An exposed phenylalanine, sharing a run of β-strands with a histidine and an arginine, marks this site on a SecDF P1 head subdomain domain-containing protein from Rhodobacterales. The binder is a 118-residue nanobody. However plausible they seem, the structures and binding effects described here are computed, not measured.

Target sequence: MTIRAALFTLLWSTTALANEAATVLFVSGPSRQLNFAQGDVLELHLSESGGQAEVFVRLGEPARDALADLTRLSVGQVIDIGFCDHIFTSPVVHASIDSGTFVITGTTVQRAEALRALWHGRTGCDELAPEIFELEAR

Starting nanobody: QVKLEESGGGLVQAGGSLRLSCAASGRTFSIFMMGWFRQTPGKERELVAAIFDSDDFIHYADSVKGRFTISRDNAKSTVYLQMNSLKPEDTAVYYCAALIKGSDDWYWGPGTQVTVSS

A model of the two together, with the target as the first chain:
């Protein structure tokens, strides 16, 4: 029953795995990690502030509910927020994020621009210069 | 199009207060977020506070938390910045800014000067 269906699923799954470059953002808590794809992010905007960047994010469903659950379970603990396997920031969760809206602060303009390009589908994680992840946010 | 106009800037002694207003006109229903930025000569513009259109989500820069309060009056399409316990380092041109739904670009007001004397 399952061998031929599994082979068909594997080929389809391999094609789906090739879409990992569309992953925009991850949020990692003590119990799980959430990966948000391009379609999970409804709004992504950046601004420059004091030589650093802010990234404003709004998530849609089901990502909004997933973040609310993760942050509710993580109150008083650190979560990691990043992209392309690199951490932007590791804030302490003071309350659940129920709106799906949040701001990433204290990052470099280069990383924020890379994240925006990734969200627009203009680049992939394998195309980014590794040096952008080595810059110090001031 | 959206047009922004700030008011309420001026000269104040340290420890004092000011309230800035930003009136939005035009296609205000399309605004996703409004905020306040500030800039001193020779420095990059910095975010002070922001408020989102549908969630009432509010963000403050660390340097102003507990001293500044952003609020919105949707009936007037107006955003306010109440600035308390002002310090000389708060001296800057303050800009109102808006993001339009689906846009990558900020729309800016002309700015209002705030000067805090020691």
């Amino acid at each position: 029953m399952t061998i031929r269906a599994a082979l068909f699923t594997l080929l389809w799954s391999t094609t789906a795995l090739a879409n990992e470059a569309a992953t925009v953002l991850f949020v990692s808590g003590p119990s799980r990690q959430l990966n948000f794809a391009q379609g999970d992010v409804l709004e992504l905007h950046l601004s420059e502030s004091g030589g650093q960047a802010e990234v404003f994010v709004r998530l849609g469903e089901p990502a909004r509910d997933a973040l609310a659950d993760l942050t509710r379970l993580s109150v008083g603990q650190v979560i990691d927020i990043g992209f392309c396997d690199h951490i932007f920031t590791s804030p302490v969760v003071h309350a659940s994020i129920d709106s799906g809206t949040f701001v990433i602060t204290g990052t470099t303009v280069q990383r924020a621009e890379a994240l925006r390009a990734l969200w627009h589908g203009r680049t992939g994680c394998d195309e980014l210069a590794p040096e952008i992840f080595e810059l110090e946010a001031r | 199009q959206v047009k922004l106009e700030e008011s309420g800037g001026g000269l104040v002694q340290a420890g004092g207060s000011l309230r800035l207003s930003c009136a939005a006109s035009g296609r205000t229903f399309s605004i996703f977020m409004m905020g306040w930025f500030r800039q001193t000569p020779g420095k990059e513009r910095e975010l002070v506070a922001a408020i989102f259109d549908s969630d009432d989500f509010i963000h403050y820069a660390d340097s102003v938390k507990g001293r500044f309060t952003i609020s919105r009056d949707n009936a007037k399409s107006t955003v306010y910045l109440q600035m308390n316990s002002l310090k000389p380092e708060d001296t800057a041109v303050y800009y109102c800014a808006a993001l339009i739904k689906g846009s990558d670009d900020w729309y800016w007001g002309p700015g209002t000067q705030v000067t805090v004397s020691s």

Numbering runs sequentially along each chain, not by an antibody scheme. Initially, binder M33, L47, F52 and W106 gather around that phenylalanine, target F56. In the binder's CDR2 loop, D53 and D55 form salt bridges with target R58, while CDR3 meets target H45. Each trial mutates the running best, at first the starting nanobody, and only improvements are carried forward.

Q: Trial 1 makes S54→W in CDR2 and S103→Y in CDR3. What happens?

A: The pair is predicted to impair binding. Binder S54 hydrogen-bonds to target R58, and binder S103 uses its backbone to bond to target H45. The variant has no reliable pose; the rings may crowd these contacts, but neither can be blamed individually.

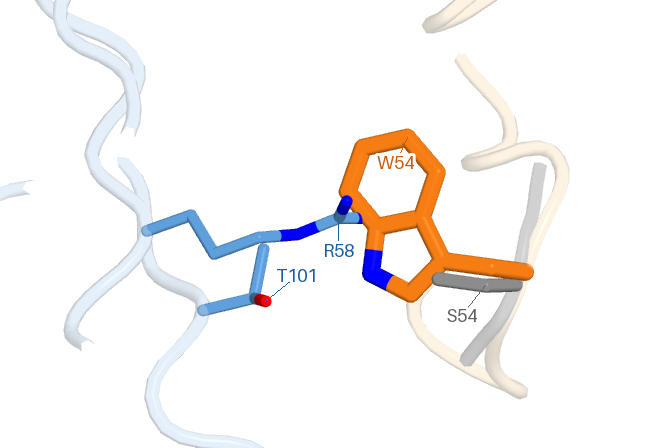
S54→W overlaid on the earlier pose, with the old side chain gray, the new one orange and target R58 and T101 blue. These views use one predicted model apiece and draw its polar contacts as dashes; the discussion ignores those that don't recur across predictions.

Q: What does G102→Q in CDR3 do in trial 2?

A: It is predicted to improve binding and joins the running best. Glycine only grazes target E43, whereas glutamine rests against it, hydrogen-bonds to it through backbone and side chain, and also bonds to the backbone of target L42. A long, neutral amide seems well suited to these polar groups. Elsewhere, binder F52 gains contact with target V103, and binder D104 bonds to target H45.

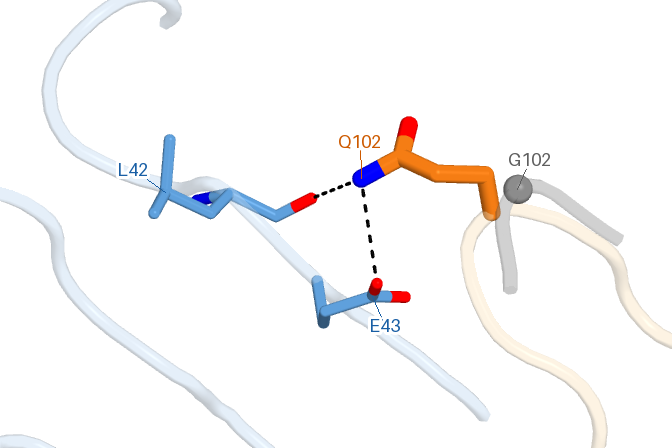
G102→Q beside target L42 and E43.

Q: Trial 3 combines D53→Y and S54→D in CDR2. How does it fare?

A: These mutations are predicted to impair binding. Tyrosine removes the charge that pairs binder D53 with target R58, while binder S54 by now only brushes target S99. Moving the acid along by one residue apparently fails to compensate, though the new contacts are uncertain.

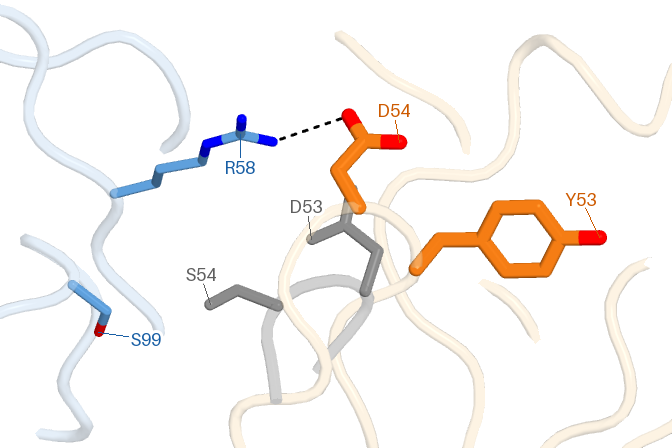
D53→Y and S54→D near target R58 and S99.

Q: What about D53→N alone, in trial 4?

A: This is predicted to impair binding severely. Asparagine keeps roughly the shape of aspartate but cannot form its salt bridge with target R58, and the variant cannot be placed with confidence. The charge probably matters in this version of the loop.

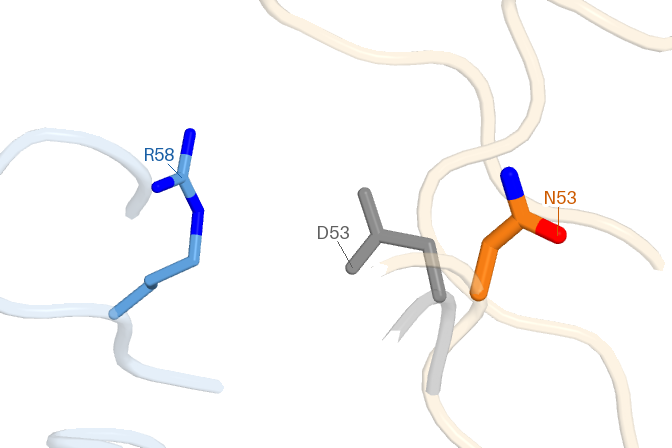
D53→N next to target R58.

Q: Trial 5 exchanges one CDR2 ring for another, F52→H. What follows?

A: The exchange is predicted to impair binding greatly. Binder F52 lies against target F56, T101 and V103, a largely nonpolar patch. No dependable pose emerges for histidine, whose polar ring may be costly to bury there.

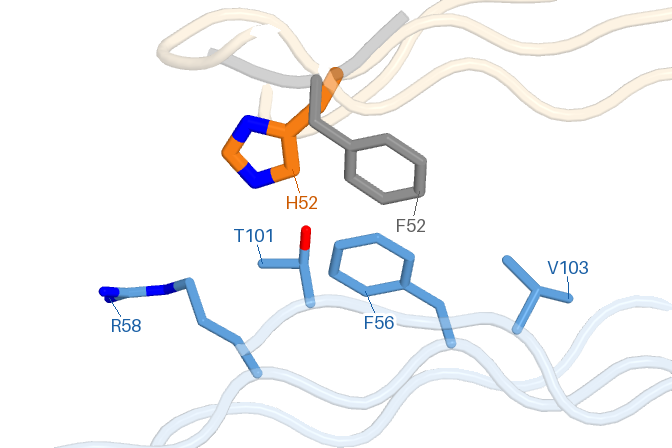
F52→H among target F56, R58, T101 and V103.

Q: How do D53→W and S103→Q perform in trial 6?

A: Together they are predicted to impair binding sharply. Tryptophan gives up the salt bridge to target R58. Glutamine could in principle keep the backbone bond from binder S103 to target H45, but the modelled complex is too uncertain to tell.

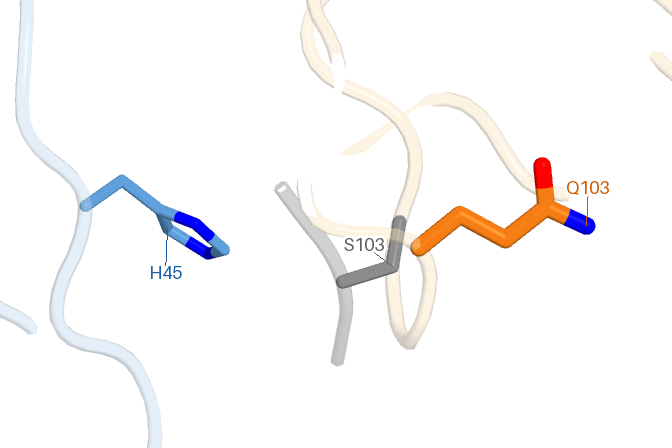
S103→Q laid onto the earlier pose, by target H45.

Q: Trial 7 joins D53→N to L99→Y in CDR3. What is the result?

A: The combination is predicted to impair binding by a wide margin. It alters both the salt bridge to target R58 and the leucine resting on target H45, leaving no trustworthy pose. Since D53→N is damaging alone, this says little about the tyrosine.

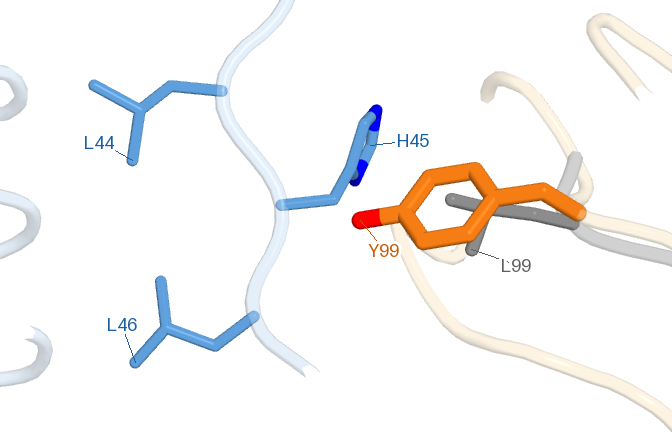
L99→Y superimposed on the earlier pose, with target L44, H45 and L46.

Q: In trial 8, CDR2 receives D53→W and D56→N. Does binding change?

A: Yes, the pair is predicted to impair it heavily. Binder D56 hardly reaches target S99, so losing the bridge from binder D53 to target R58 is the likelier cause. The variant's placement is unresolved, however, and neither mutation is isolated.

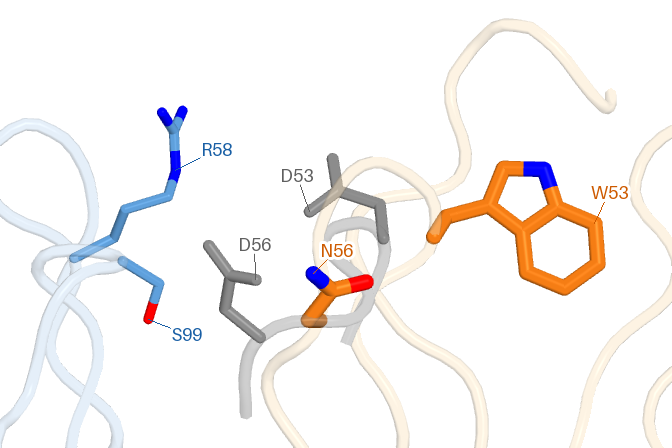
D53→W and D56→N with target R58 and S99.

Q: What comes of H59→A, at the end of CDR2, in trial 9?

A: Alanine is predicted to impair binding substantially. Binder H59 leans on target V103, which a lone methyl group probably cannot reach. No clear pose is available to confirm that gap.

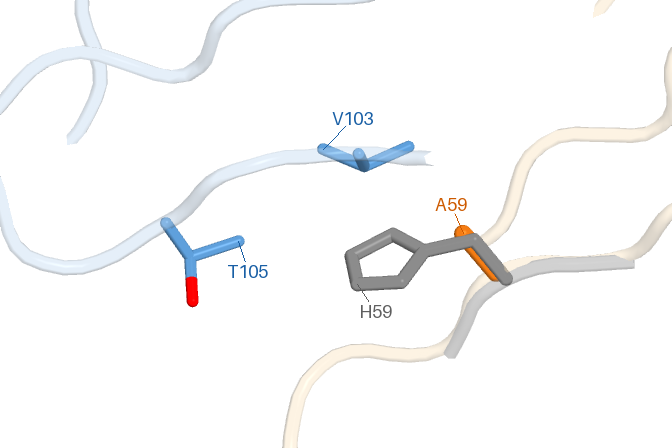
H59→A placed on the earlier pose, near target V103 and T105.

Q: Trial 10 pairs D53→I with I100→V in CDR3. Which way does it go?

A: It is predicted to impair binding severely. Binder I100 only skims target H45, so trimming it looks milder than replacing the acid facing target R58 with a hydrocarbon. Where the new side chains settle is unclear.

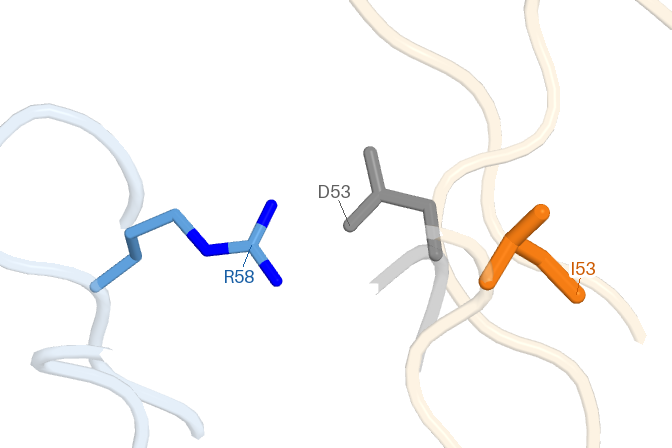
D53→I overlaid on the earlier pose, beside target R58.

Q: What do S54→F and Q102→D do in trial 11?

A: They are predicted to impair binding greatly. Binder S54 has little contact to lose, but binder Q102 bonds to target L42 and E43. Aspartate is shorter and may be repelled by that glutamate, although without a credible pose the added phenylalanine also remains suspect.

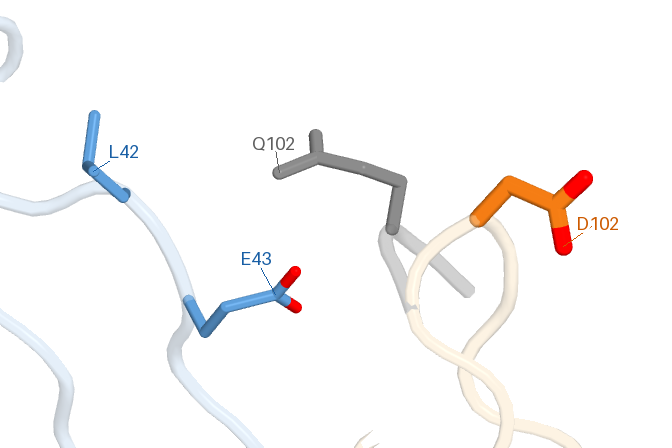
Q102→D set on the earlier pose, with target L42 and E43.

Q: Trial 12 makes D53→I by itself. What is the effect?

A: Alone, it too is predicted to impair binding severely. Isoleucine offers target R58 neither charge nor side-chain hydrogen bonds, and no convincing complex results. This mutation could therefore account for trial 10 without I100→V.

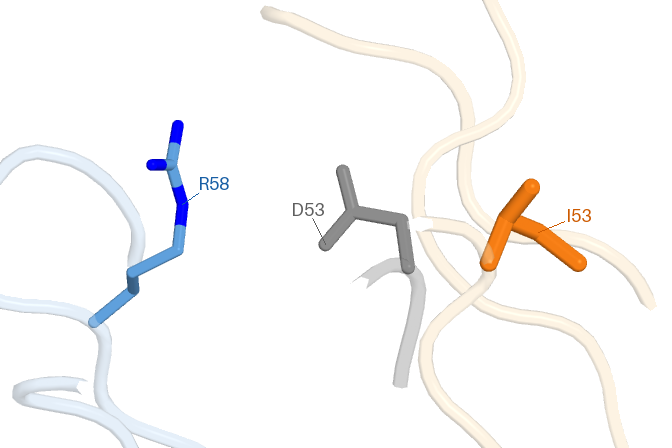
D53→I facing target R58.

Q: How does trial 13 turn out, with F32→Y in CDR1 and D56→S in CDR2?

A: The pair is predicted to impair binding sharply. Binder F32 nestles against target E43, H45 and R58, where an added hydroxyl might not fit; binder D56 merely grazes target S99. The new arrangement is uncertain, and either mutation could contribute.

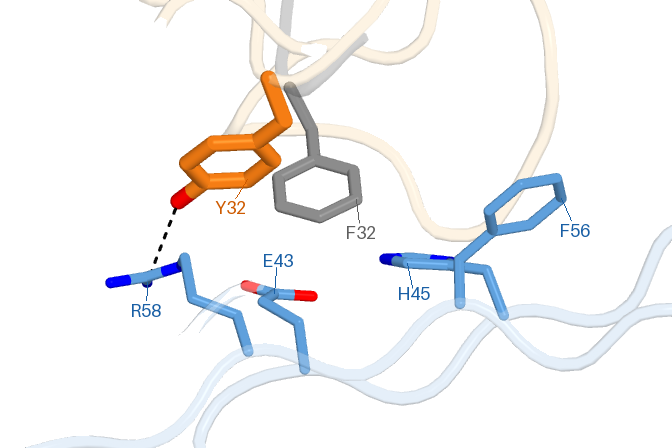
F32→Y amid target E43, H45, F56 and R58.

Q: What does L99→Y do on its own in trial 14?

A: Tyrosine is predicted to impair binding heavily. Leucine sits against target H45, and the larger, rigid ring may overfill that space, though the variant yields no firm pose to inspect.

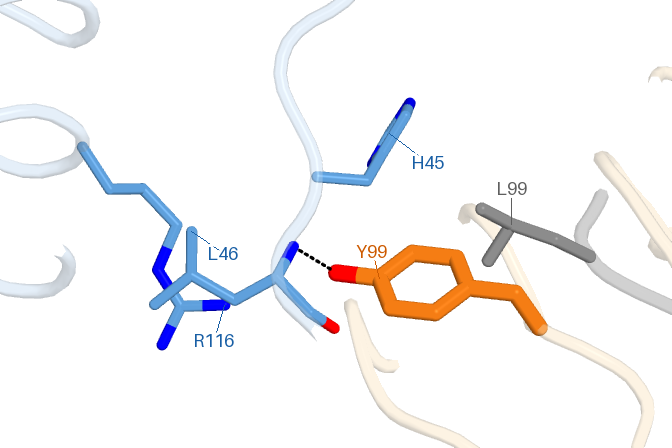
L99→Y near target H45, L46 and R116.

Q: And L99→T, in trial 15?

A: Threonine is predicted to improve binding greatly, and is kept in the running best. It preserves the packing against target H45 and adds a hydrogen bond to it. Given the tyrosine result, a hydroxyl seems useful here when carried on a compact side chain.

The surroundings adjust too. Binder K101 meets target E43, and binder W106 bonds to the backbone of target L46. Binder D104 trades its links with target H45 and R116 for a hydrogen bond to target H120, while binder F52 leaves target V103.

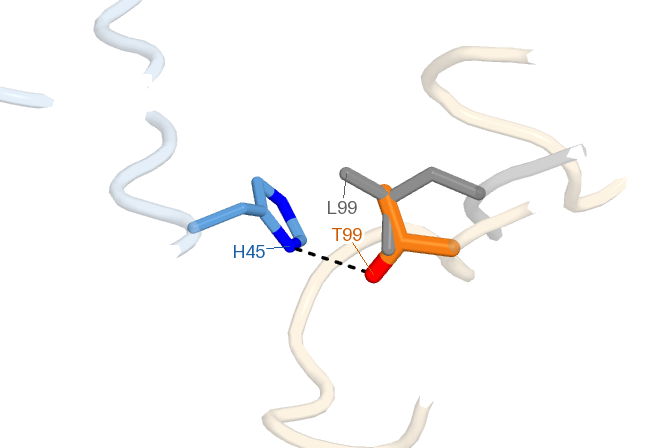
L99→T beside target H45.

Q: Trial 16 brings F52→V and S54→G to CDR2. What happens?

A: The pair is predicted to improve binding, so both are carried forward. Valine keeps phenylalanine's contact with target T101 but not with target F56, which binder F57 and H59 now reach. Glycine has no stable contact, where serine scarcely touched target R58. Binder D53 exchanges its salt bridge for a backbone hydrogen bond to that arginine, and binder E44 and W106 lose packing against target G50 and F56 respectively.

The smaller residues may let the loop resettle, with valine, unlike histidine, keeping position 52 nonpolar. Their contributions cannot be separated.

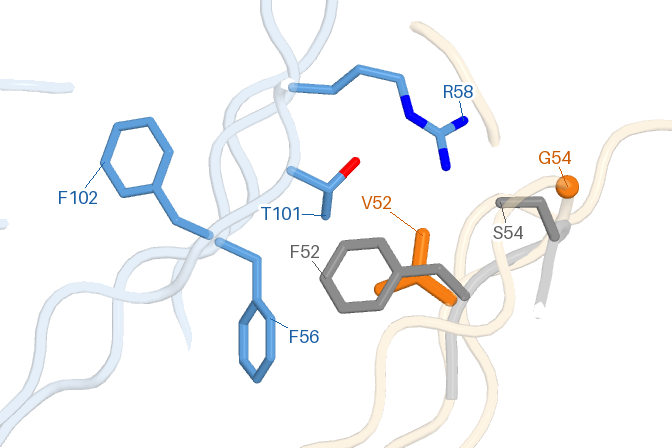
F52→V and S54→G with target F56, R58, T101 and F102.

Q: What results from A50→V in CDR2 and S103→D in CDR3 in trial 17?

A: Together they are predicted to improve binding, giving a new running best. Valine, like alanine, touches target F56 and may fill the space beside it better. Binder position 103 only brushes target H45 before and after. Binder D104 regains its salt bridge with target R116, while binder L47 loses contact with target E54. These changes do not reveal which mutation is responsible.

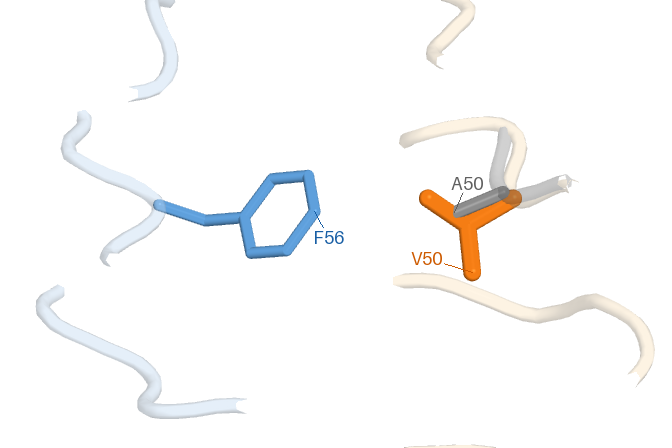
A50→V against target F56.

The overall best carries A50→V, F52→V, S54→G, L99→T, G102→Q and S103→D. It has a confidently modelled interface and is predicted to bind far better than the start.

Final nanobody: QVKLEESGGGLVQAGGSLRLSCAASGRTFSIFMMGWFRQTPGKERELVAVIVDGDDFIHYADSVKGRFTISRDNAKSTVYLQMNSLKPEDTAVYYCAATIKQDDDWYWGPGTQVTVSS

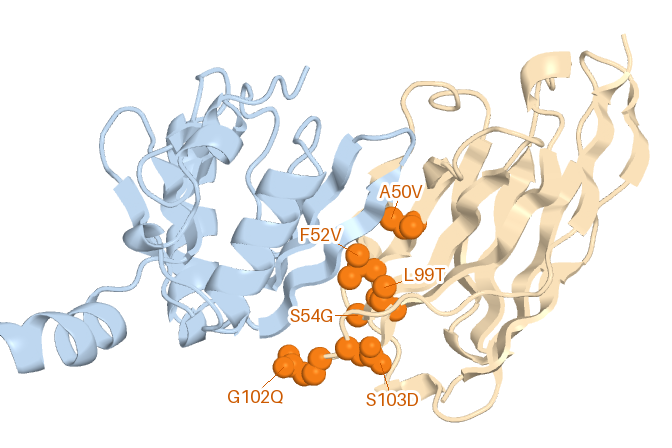
The final complex, with the target pale blue, the binder pale orange and side chains that differ from the start as orange spheres.

Against this target, the predictions favor close packing over target F56, T101 and V103, supplied by nonpolar binder M33, L47, V50 and V52 and the rings of binder F57 and H59. Binder F32 covers target E43, H45 and R58.

Around that core, they favor well-matched polar groups: compact binder T99 for target H45, the neutral amide of binder Q102 for target L42 and E43, and acidic binder D104 for target R116 and H120. Near target R58 they favor aspartates at binder 53 and 55. Every variant replacing D53 fares worse, although in the final model D55 supplies the salt bridge and D53 bonds through its backbone.

The predictions argue against histidine at binder 52, alanine at 59 and tyrosine at 99. More tentatively, because these appear only in paired mutations, they also disfavor large aromatics at binder 54, tyrosine at 32 and an acid at 102.